A phenylalanine on one of the target's strands lies against two helices of the binder at once, with a second phenylalanine nearby and charged loops at the edges of the site. The target is a conserved protein from Tepidicaulis marinus, and its partner is a three-helix minibinder of 67 residues. All structures and binding effects described here are predicted by computation, and none has been measured.

Target sequence: MIIAQLKKDENGNLRGQLVTLTMNAPLVFRPNERGAAFSVFIEGAAPSEVGAAWLKKSDDKTFYSVRLDDPAFPHPLSCALFESTHENETFNLVFTRPKRQGDESEGND

Starting binder sequence: SEAEEKMLRFVLVAVEDMIEHQPEAGYDEIDEFVRNILQNQGFLDEAFFRYVRDAARRLVRRLRAAQ

Backbone model:
């Protein structure tokens, strides 16, 4: 499920709105020089830093592993950030829901 | 094709990362995750989606069995 679309600004920050059933908040990814690739903020919150994003690579492709945590969240959120191939400098933040009821083992492939 | 092979590996790396951080994700949620990646990357072919989805489900079963 895509919960935010972010656009790169002239300073290299990624900006958009985090939209869920209970939230509609300005989301900012600020690039770091070391450690995690980005620090993640909700602007207007205090404390405003809610997480980080780490670069992951496969062949010549990349995505970011994102973890967000805030006292208002019942659980930490694990997300993935992917650059769109059809909108210039646009990134989609994808959230995966926990297991739904009755999800059983699949047959062998 | 080489592009499809690279995309398969990319999706599997992303699925492994997701399961590491969200081990309780269901197969329906994994299928949605795979579809979202492929759509975001312009891989819209339904047969390729099913191929990648099945590979991702096998990966998740192996990861869960190894714990």
């Amino acid at each position: 499920m895509i919960i935010a679309q972010l656009k790169k600004d002239e300073n290299g920050n990624l900006r958009g709105q985090l939209v869920t059933l209970t939230m509609n908040a300005p989301l900012v990814f600020r690039p770091n020089e070391r450690g995690a690739a980005f620090s993640v903020f909700i602007e207007g919150a205090a404390p405003s830093e809610v997480g980080a994003a780490w670069l992951k690579k496969s062949d010549d492709k990349t995505f970011y592993s994102v973890r967000l945590d805030d006292p208002a969240f019942p659980h930490p959120l694990s997300c993935a950030l992917f650059e769109s191939t059809h909108e210039n400098e646009t990134f989609n933040l994808v959230f995966t829901r926990p297991k739904r009821q009755g999800d059983e083992s699949e047959g062998n492939d | 094709s080489e592009a499809e092979e690279k995309m398969l590996r990319f999706v599997l790396v992303a699925v492994e990362d997701m399961i590491e951080h969200q081990p309780e994700a269901g197969y329906d949620e994994i299928d949605e995750f795979v579809r979202n990646i492929l759509q975001n990357q312009g891989f819209l072919d339904e047969a390729f989606f099913r191929y990648v989805r099945d590979a991702a489900r096998r990966l998740v079963r192996r990861l869960r069995a190894a714990q």

That central phenylalanine is target F82. At the start it meets binder F10 and A14 from the first helix and F33 and I37 from the second. Each design is made from, and compared with, the best design so far.

N36A/N40T, in the second helix, ranks higher than the starting design. Binder A36 settles against target V94, which the asparagine only grazed, while T40 keeps a backbone hydrogen bond to target T85 and adds contact with N92. A closer fit to these strands may explain the gain, though neither replacement is isolated. Both are carried forward.

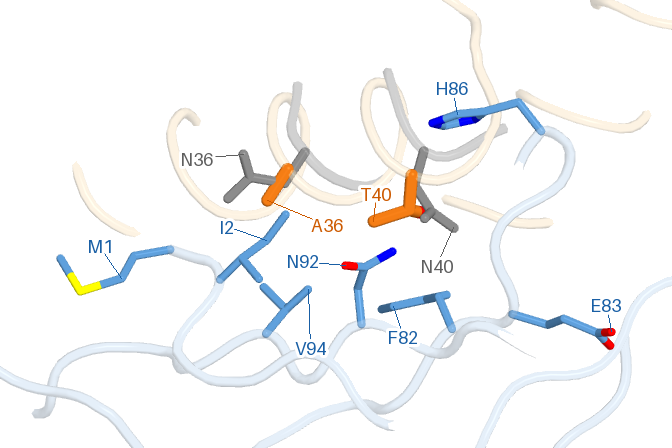
N36A and N40T, with old side chains in gray, new ones in orange, and target residues including F82, N92 and V94 in blue. Here and below, any dashes link polar atoms that lie close in one sampled model; the text follows the consensus of the predictions, so the two can differ.

F10W/H21Q, in the first helix, is predicted to weaken binding. The tryptophan keeps the same neighbours, including target F63 and F82, but exchanges a hydrogen bond with S58 for one with T62. Binder Q21 bonds to target S65 and S78, while binder Q22 loses its bond to target T96. The new bonds apparently do not repay those displaced.

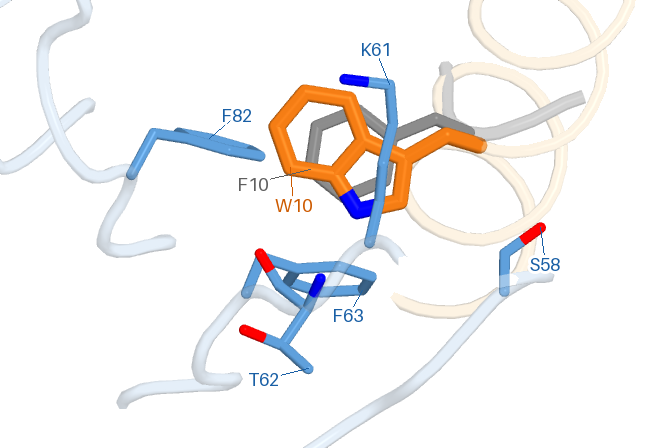
F10W among target S58, K61, T62, F63 and F82.

With M7W/R9K/F10L/E24Y, computed binding goes down. Binder W7 still meets target K61 and binder Y24 remains marginal, but K9 fails to reproduce the arginine's salt bridge to target D59. Binder L10 occupies the phenylalanine's site without its backbone bond to target S58, suggesting a looser hold on this edge.

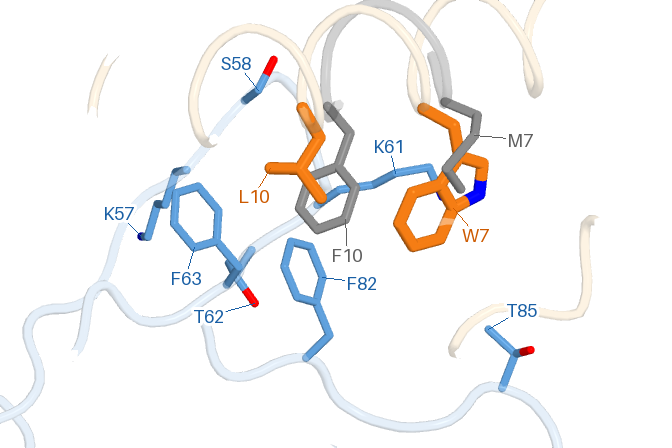
F10L and M7W beside target S58, K61, F63 and F82.

K6R/E24D/F33E/A36E ranks far lower. Binder R6 stays against target D59, and binder D24 and E36 gain backbone bonds with target K99 and the target's amino terminus, respectively. E33, however, trades aromatic contact with target A80 and V94 for a bond to T96. Placing a charge beside that nonpolar patch is a plausible cost.

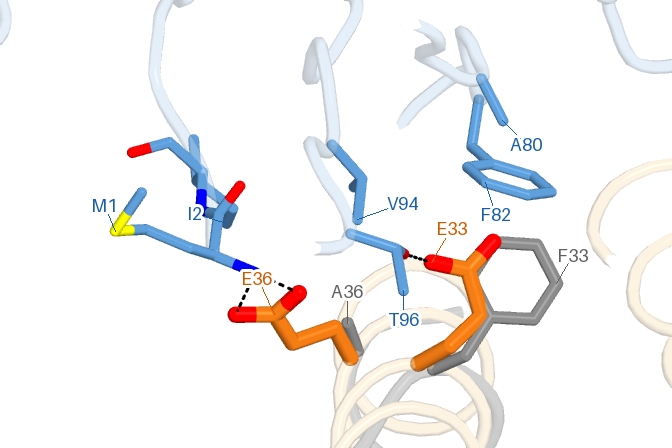
F33E and A36E near target M1, I2, A80, V94 and T96.

Predicted affinity falls sharply with K6L/R9V. Binder K6 rested against target D59 and R9 formed a salt bridge with it, whereas the nonpolar replacements scarcely reach it. Binder F10 also loses its bond to target S58. This acidic loop seems to favor a positively charged partner.

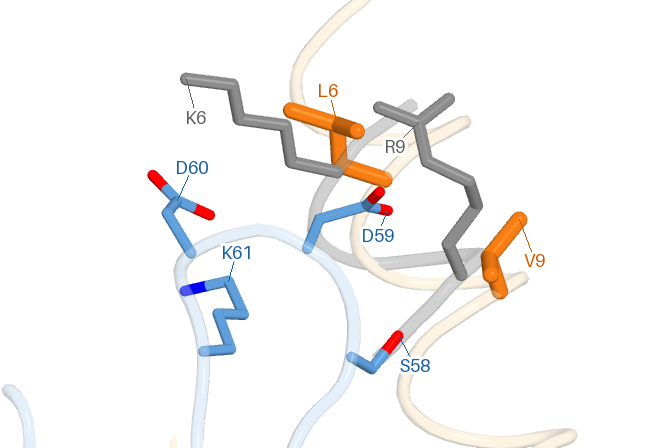
K6L and R9V facing target S58, D59, D60 and K61.

K6S/R9K/H21F/Q22F is far inferior by the score. The phenylalanines spread over target R67, P76, L77, S78 and P98, but the hydrogen bond to target T96 and the salt bridge to D59 disappear, as do backbone bonds to S58 and T85. Added nonpolar contact appears a poor substitute for these polar links.

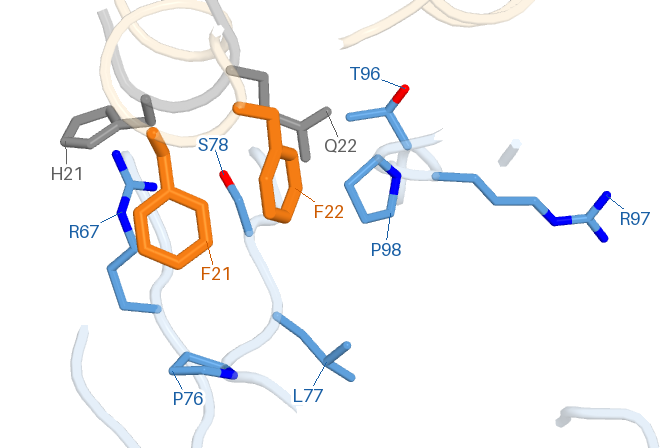
H21F and Q22F with target R67, P76, L77, S78 and P98.

V15A/E16R/I37V/L44N is predicted to strengthen binding. Only binder position 37 has steady contact with the target, and valine meets F82 there just as isoleucine did. Elsewhere, binder D17 gains contact with target F63, and binder Q22 shifts from target S78 toward R97 and P98. The contacts do not reveal which replacement matters, and all four are kept.

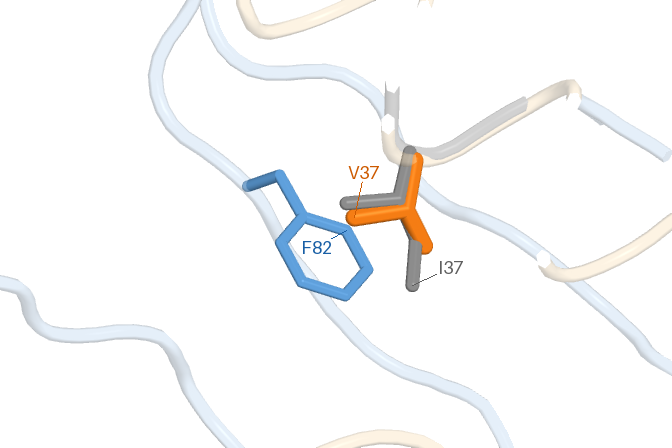
I37V against target F82.

E29T/V37I, in the second helix, ranks lower. The restored isoleucine still touches target F82. Binder T29 leaves the like-charged target D103 and bonds to the backbone of R97, but gives up contact with P98, while binder E24 loses its hold on target P98 and K99. Disturbance along this loop may outweigh the relief of repulsion.

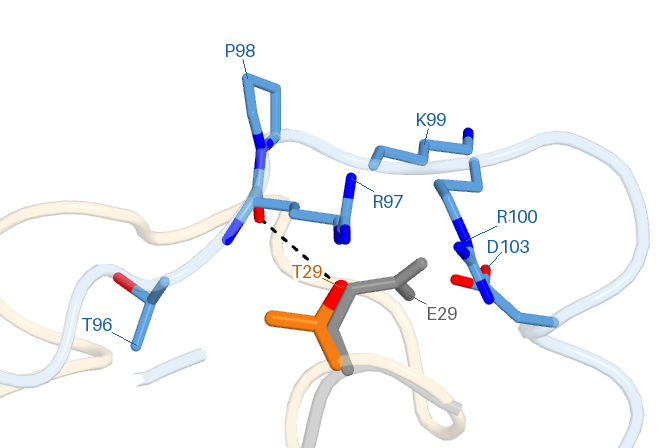
E29T alongside target T96, R97, P98 and D103.

Computed binding goes down with E29Q/R61H. Binder Q29 preserves contact with target R97 and P98 without the negative charge, and position 61, in the third helix, has no steady contact before or after. The glutamate's charge may suit this largely basic stretch, although first-helix contacts with target S58, D59 and T96 are also lost.

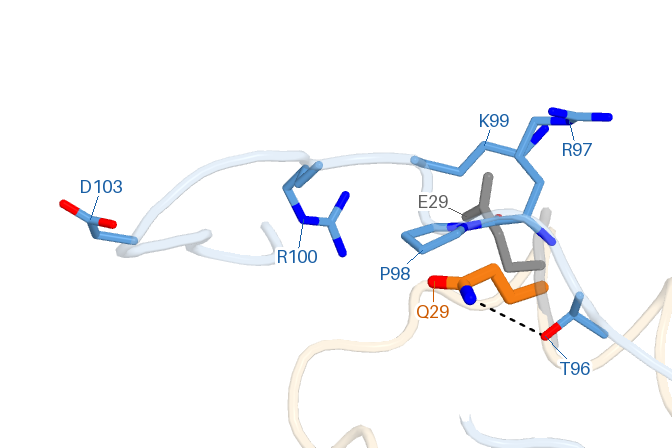
E29Q beside target R97, P98, R100 and D103.

With H21G/Q39W, predicted affinity rises. Binder position 21 remains marginal, but in the second helix W39 lies against target I2 and H86 and makes a backbone hydrogen bond with H86, which the glutamine only brushed. Binder T40 and G42 add bonds to target T85, although binder D17 loses its salt bridge to target K56. The broad indole ring plausibly secures this end of the interface, but its effect is not separated from the glycine's. Both pass into the best design so far.

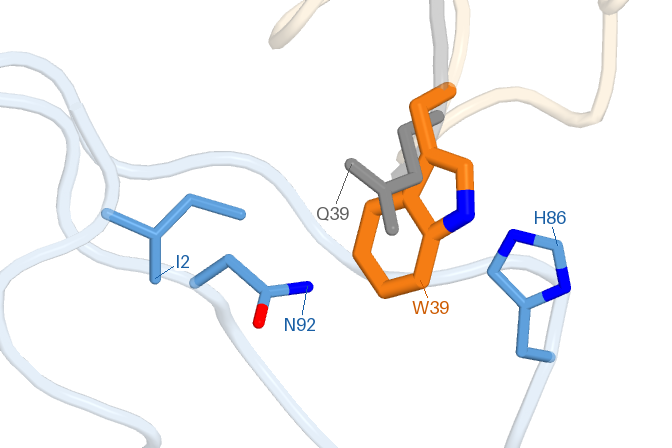
Q39W with target I2, H86 and N92.

K6Y/E29D is predicted to weaken binding greatly. Binder Y6 still touches target D59, though without a complementary charge. D29 keeps its charge but is a methylene shorter and hardly reaches target R97 and P98, so length may matter here as well.

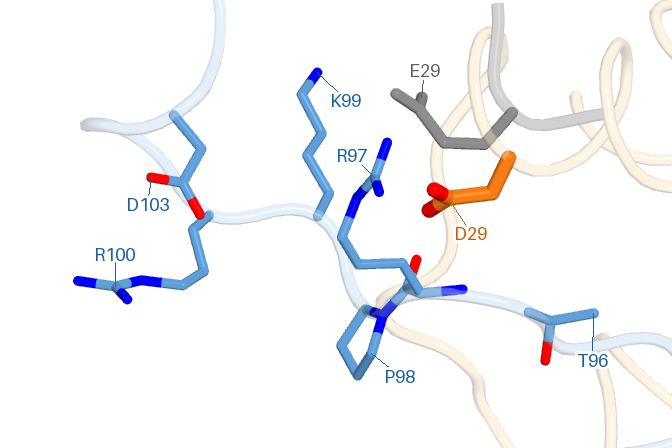
E29D near target R97, P98 and K99.

Y27D/D28E/W39Q/T40N is inferior by the score. At one end of the second helix, binder positions 27 and 28 disengage from target S105 and D103. At the other, the reversions surrender close contact with target I2, H86, F82 and N92. The bonds to target T85 survive, suggesting that they cannot make up for the lost packing.

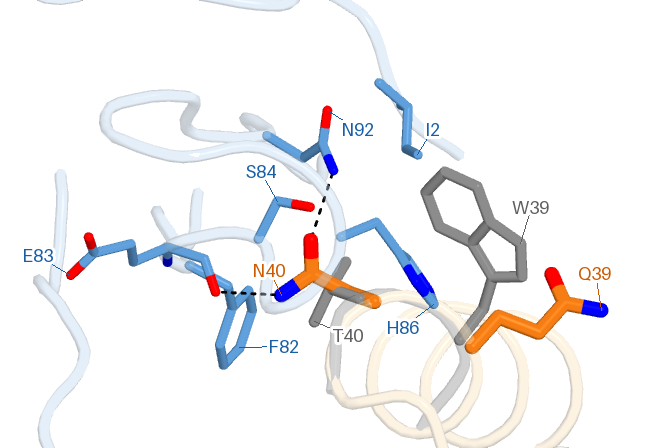
W39Q and T40N among target I2, F82, H86 and N92.

For T40H/G42K, computed binding goes down steeply. Binder H40 reaches target I2 and bonds to N92, and K42, in the following loop, lies along target T85 and H86. Yet position 40 loses its backbone-to-backbone bond with T85, binder W39 parts from target I2, and binder Q41 no longer bonds to target E83. The larger side chains probably crowd a closely fitted turn.

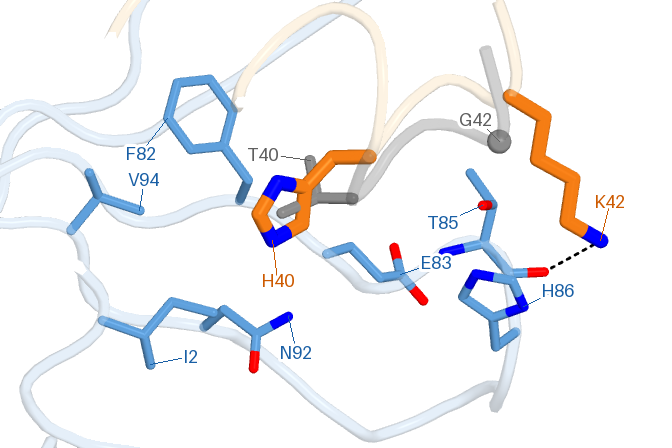
T40H and G42K next to target I2, E83, T85, H86 and N92.

F10L/V13I/Q22H/R64V ranks far lower. Binder I13 keeps the valine's partners, and position 64 stays off the interface. L10 loses the bond to target S58 and contact with T62, while binder H22 abandons target T96, R97 and P98 for L77, S78 and F95. Either change could contribute.

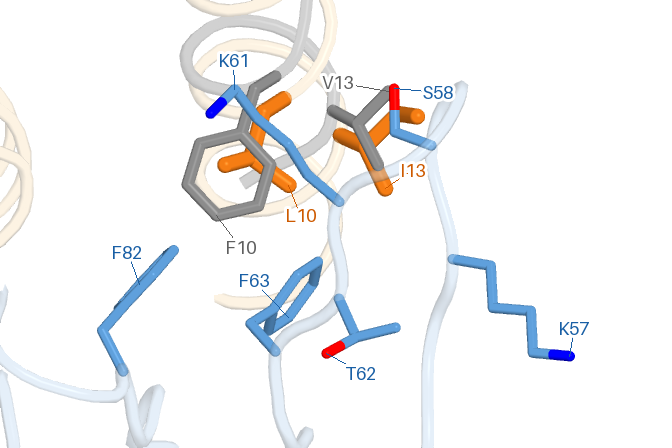
F10L and V13I against target S58, T62, F63 and F82.

Predicted affinity falls a long way with R9F/E24Y. Binder F9 cannot form the salt bridge to target D59, and neighbouring F10 loses its hold on target S58. Binder Y24 moves from target P98 and K99 to H75 and P76. Attachments at both ends of the first helix thus appear to suffer.

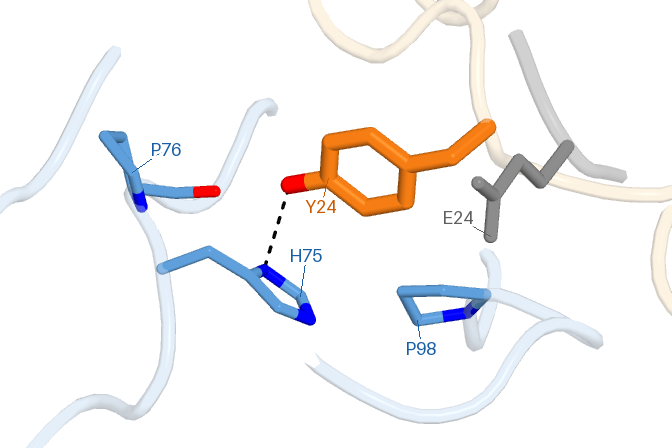
E24Y with target H75, P76 and P98.

E29Y/E32Q is much inferior by the score. Binder Y29 covers target R97, P98 and K99, and position 32 remains peripheral. Contact with the loop largely persists, so removing two acids near basic residues is a possible cause, as is the loss of binder F10's bond to target S58.

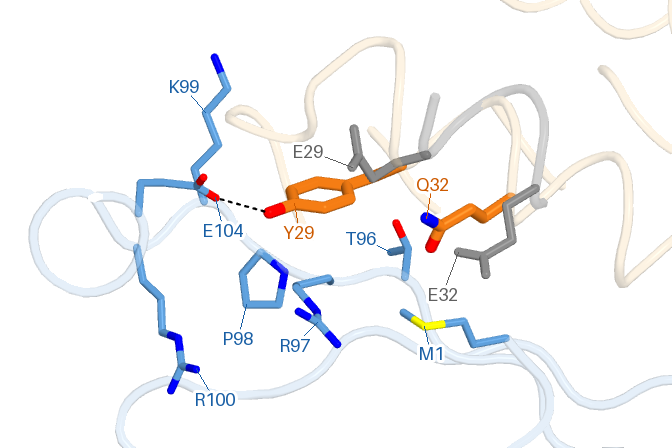
E29Y and E32Q near target M1, R97, P98 and K99.

With Y27G/R64K, computed binding goes down sharply. Binder position 64 still has no steady partner, while G27 loses the tyrosine's contact with target S105, and binder Q22 fits less closely against target T96. These small losses hardly explain so large a drop. Glycine may also destabilize the second helix.

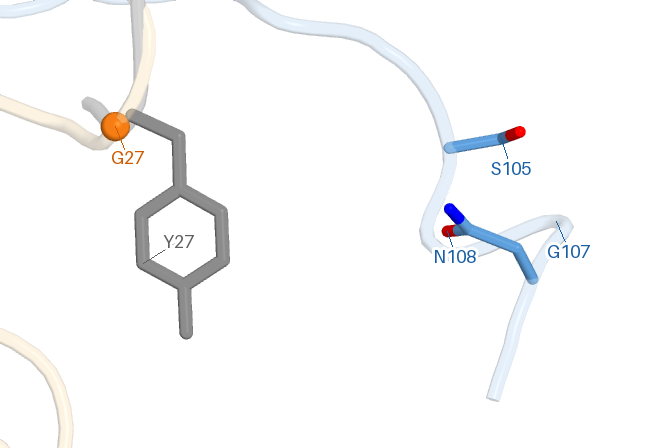
Y27G beside target S105, G107 and N108.

F10M/Q22H is predicted to weaken binding substantially. Binder M10 retains the bond to target S58 but no longer meets T62 or F63, and binder A14 and D17 lose contact with the target's two phenylalanines. Binder H22 again bonds to target S78 instead of T96. A flexible methionine may fill the aromatic site poorly, though the histidine could share the cost.

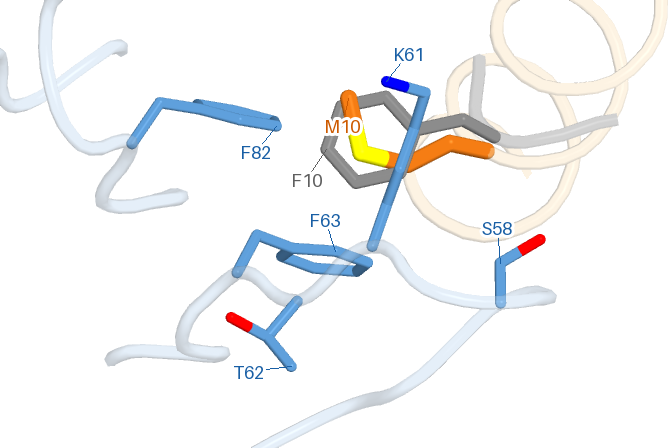
F10M among target S58, K61, T62, F63 and F82.

D17Q/Y27R ranks about level with the best design so far. Binder Q17 keeps contact with target F63 and touches K56 but drops the bond to S65, while binder R27 exchanges contact with target S105 for a salt bridge to E104. The replacements may be individually neutral or may offset each other, and neither is kept.

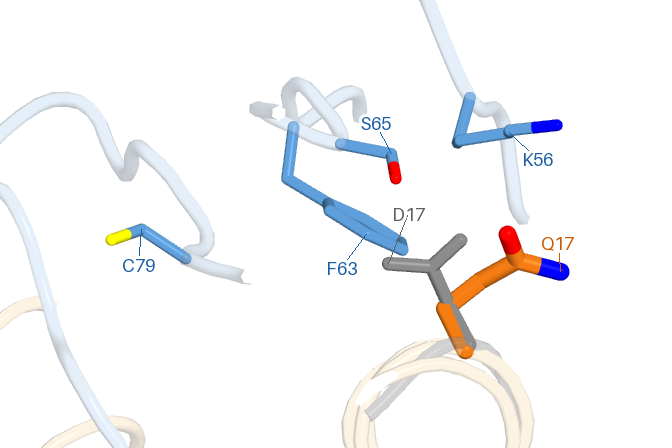
D17Q with target K56, F63, S65 and C79.

The best design overall carries V15A/E16R/H21G/N36A/I37V/Q39W/N40T/L44N. It ranks far higher than the start, and its interface is predicted with confidence.

Final binder sequence: SEAEEKMLRFVLVAARDMIEGQPEAGYDEIDEFVRAVLWTQGFNDEAFFRYVRDAARRLVRRLRAAQ

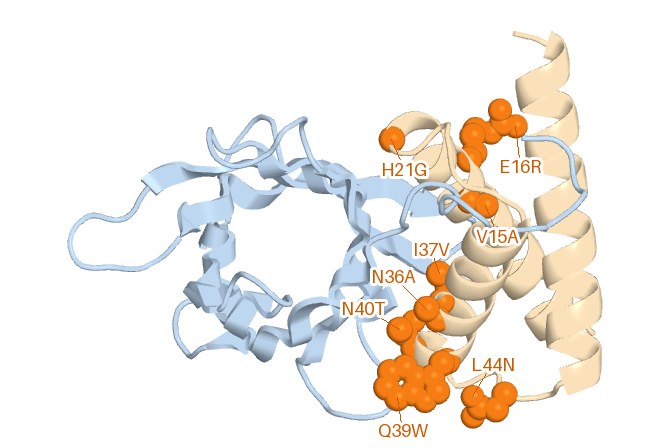
The whole final complex, with the target in pale blue, the binder in pale orange and side chains that differ from the start as orange spheres.

The predictions favor a binder that covers target F63, F82 and V94 with a nonpolar core: phenylalanine at binder positions 10 and 33, supported by the compact V13, A14 and V37. Around this core they favor arginine at binder position 9 for target D59, glutamine at 22 for the backbone of target T96, and glutamate at 29 beside target R97 and P98. Toward the end of the second helix, they favor binder A36, W39, T40 and G42, which together fit against target V94, I2, H86 and N92 and allow backbone bonds with T85.

Because the replacements come in groups, each preference is an inference. On that basis, the predictions favor avoiding a charge at binder position 33, tryptophan, leucine or methionine at 10, aromatic rings at 22, glycine at 27, added bulk at 40 and 42, and any loss of the R9 salt bridge or of the length and charge of E29.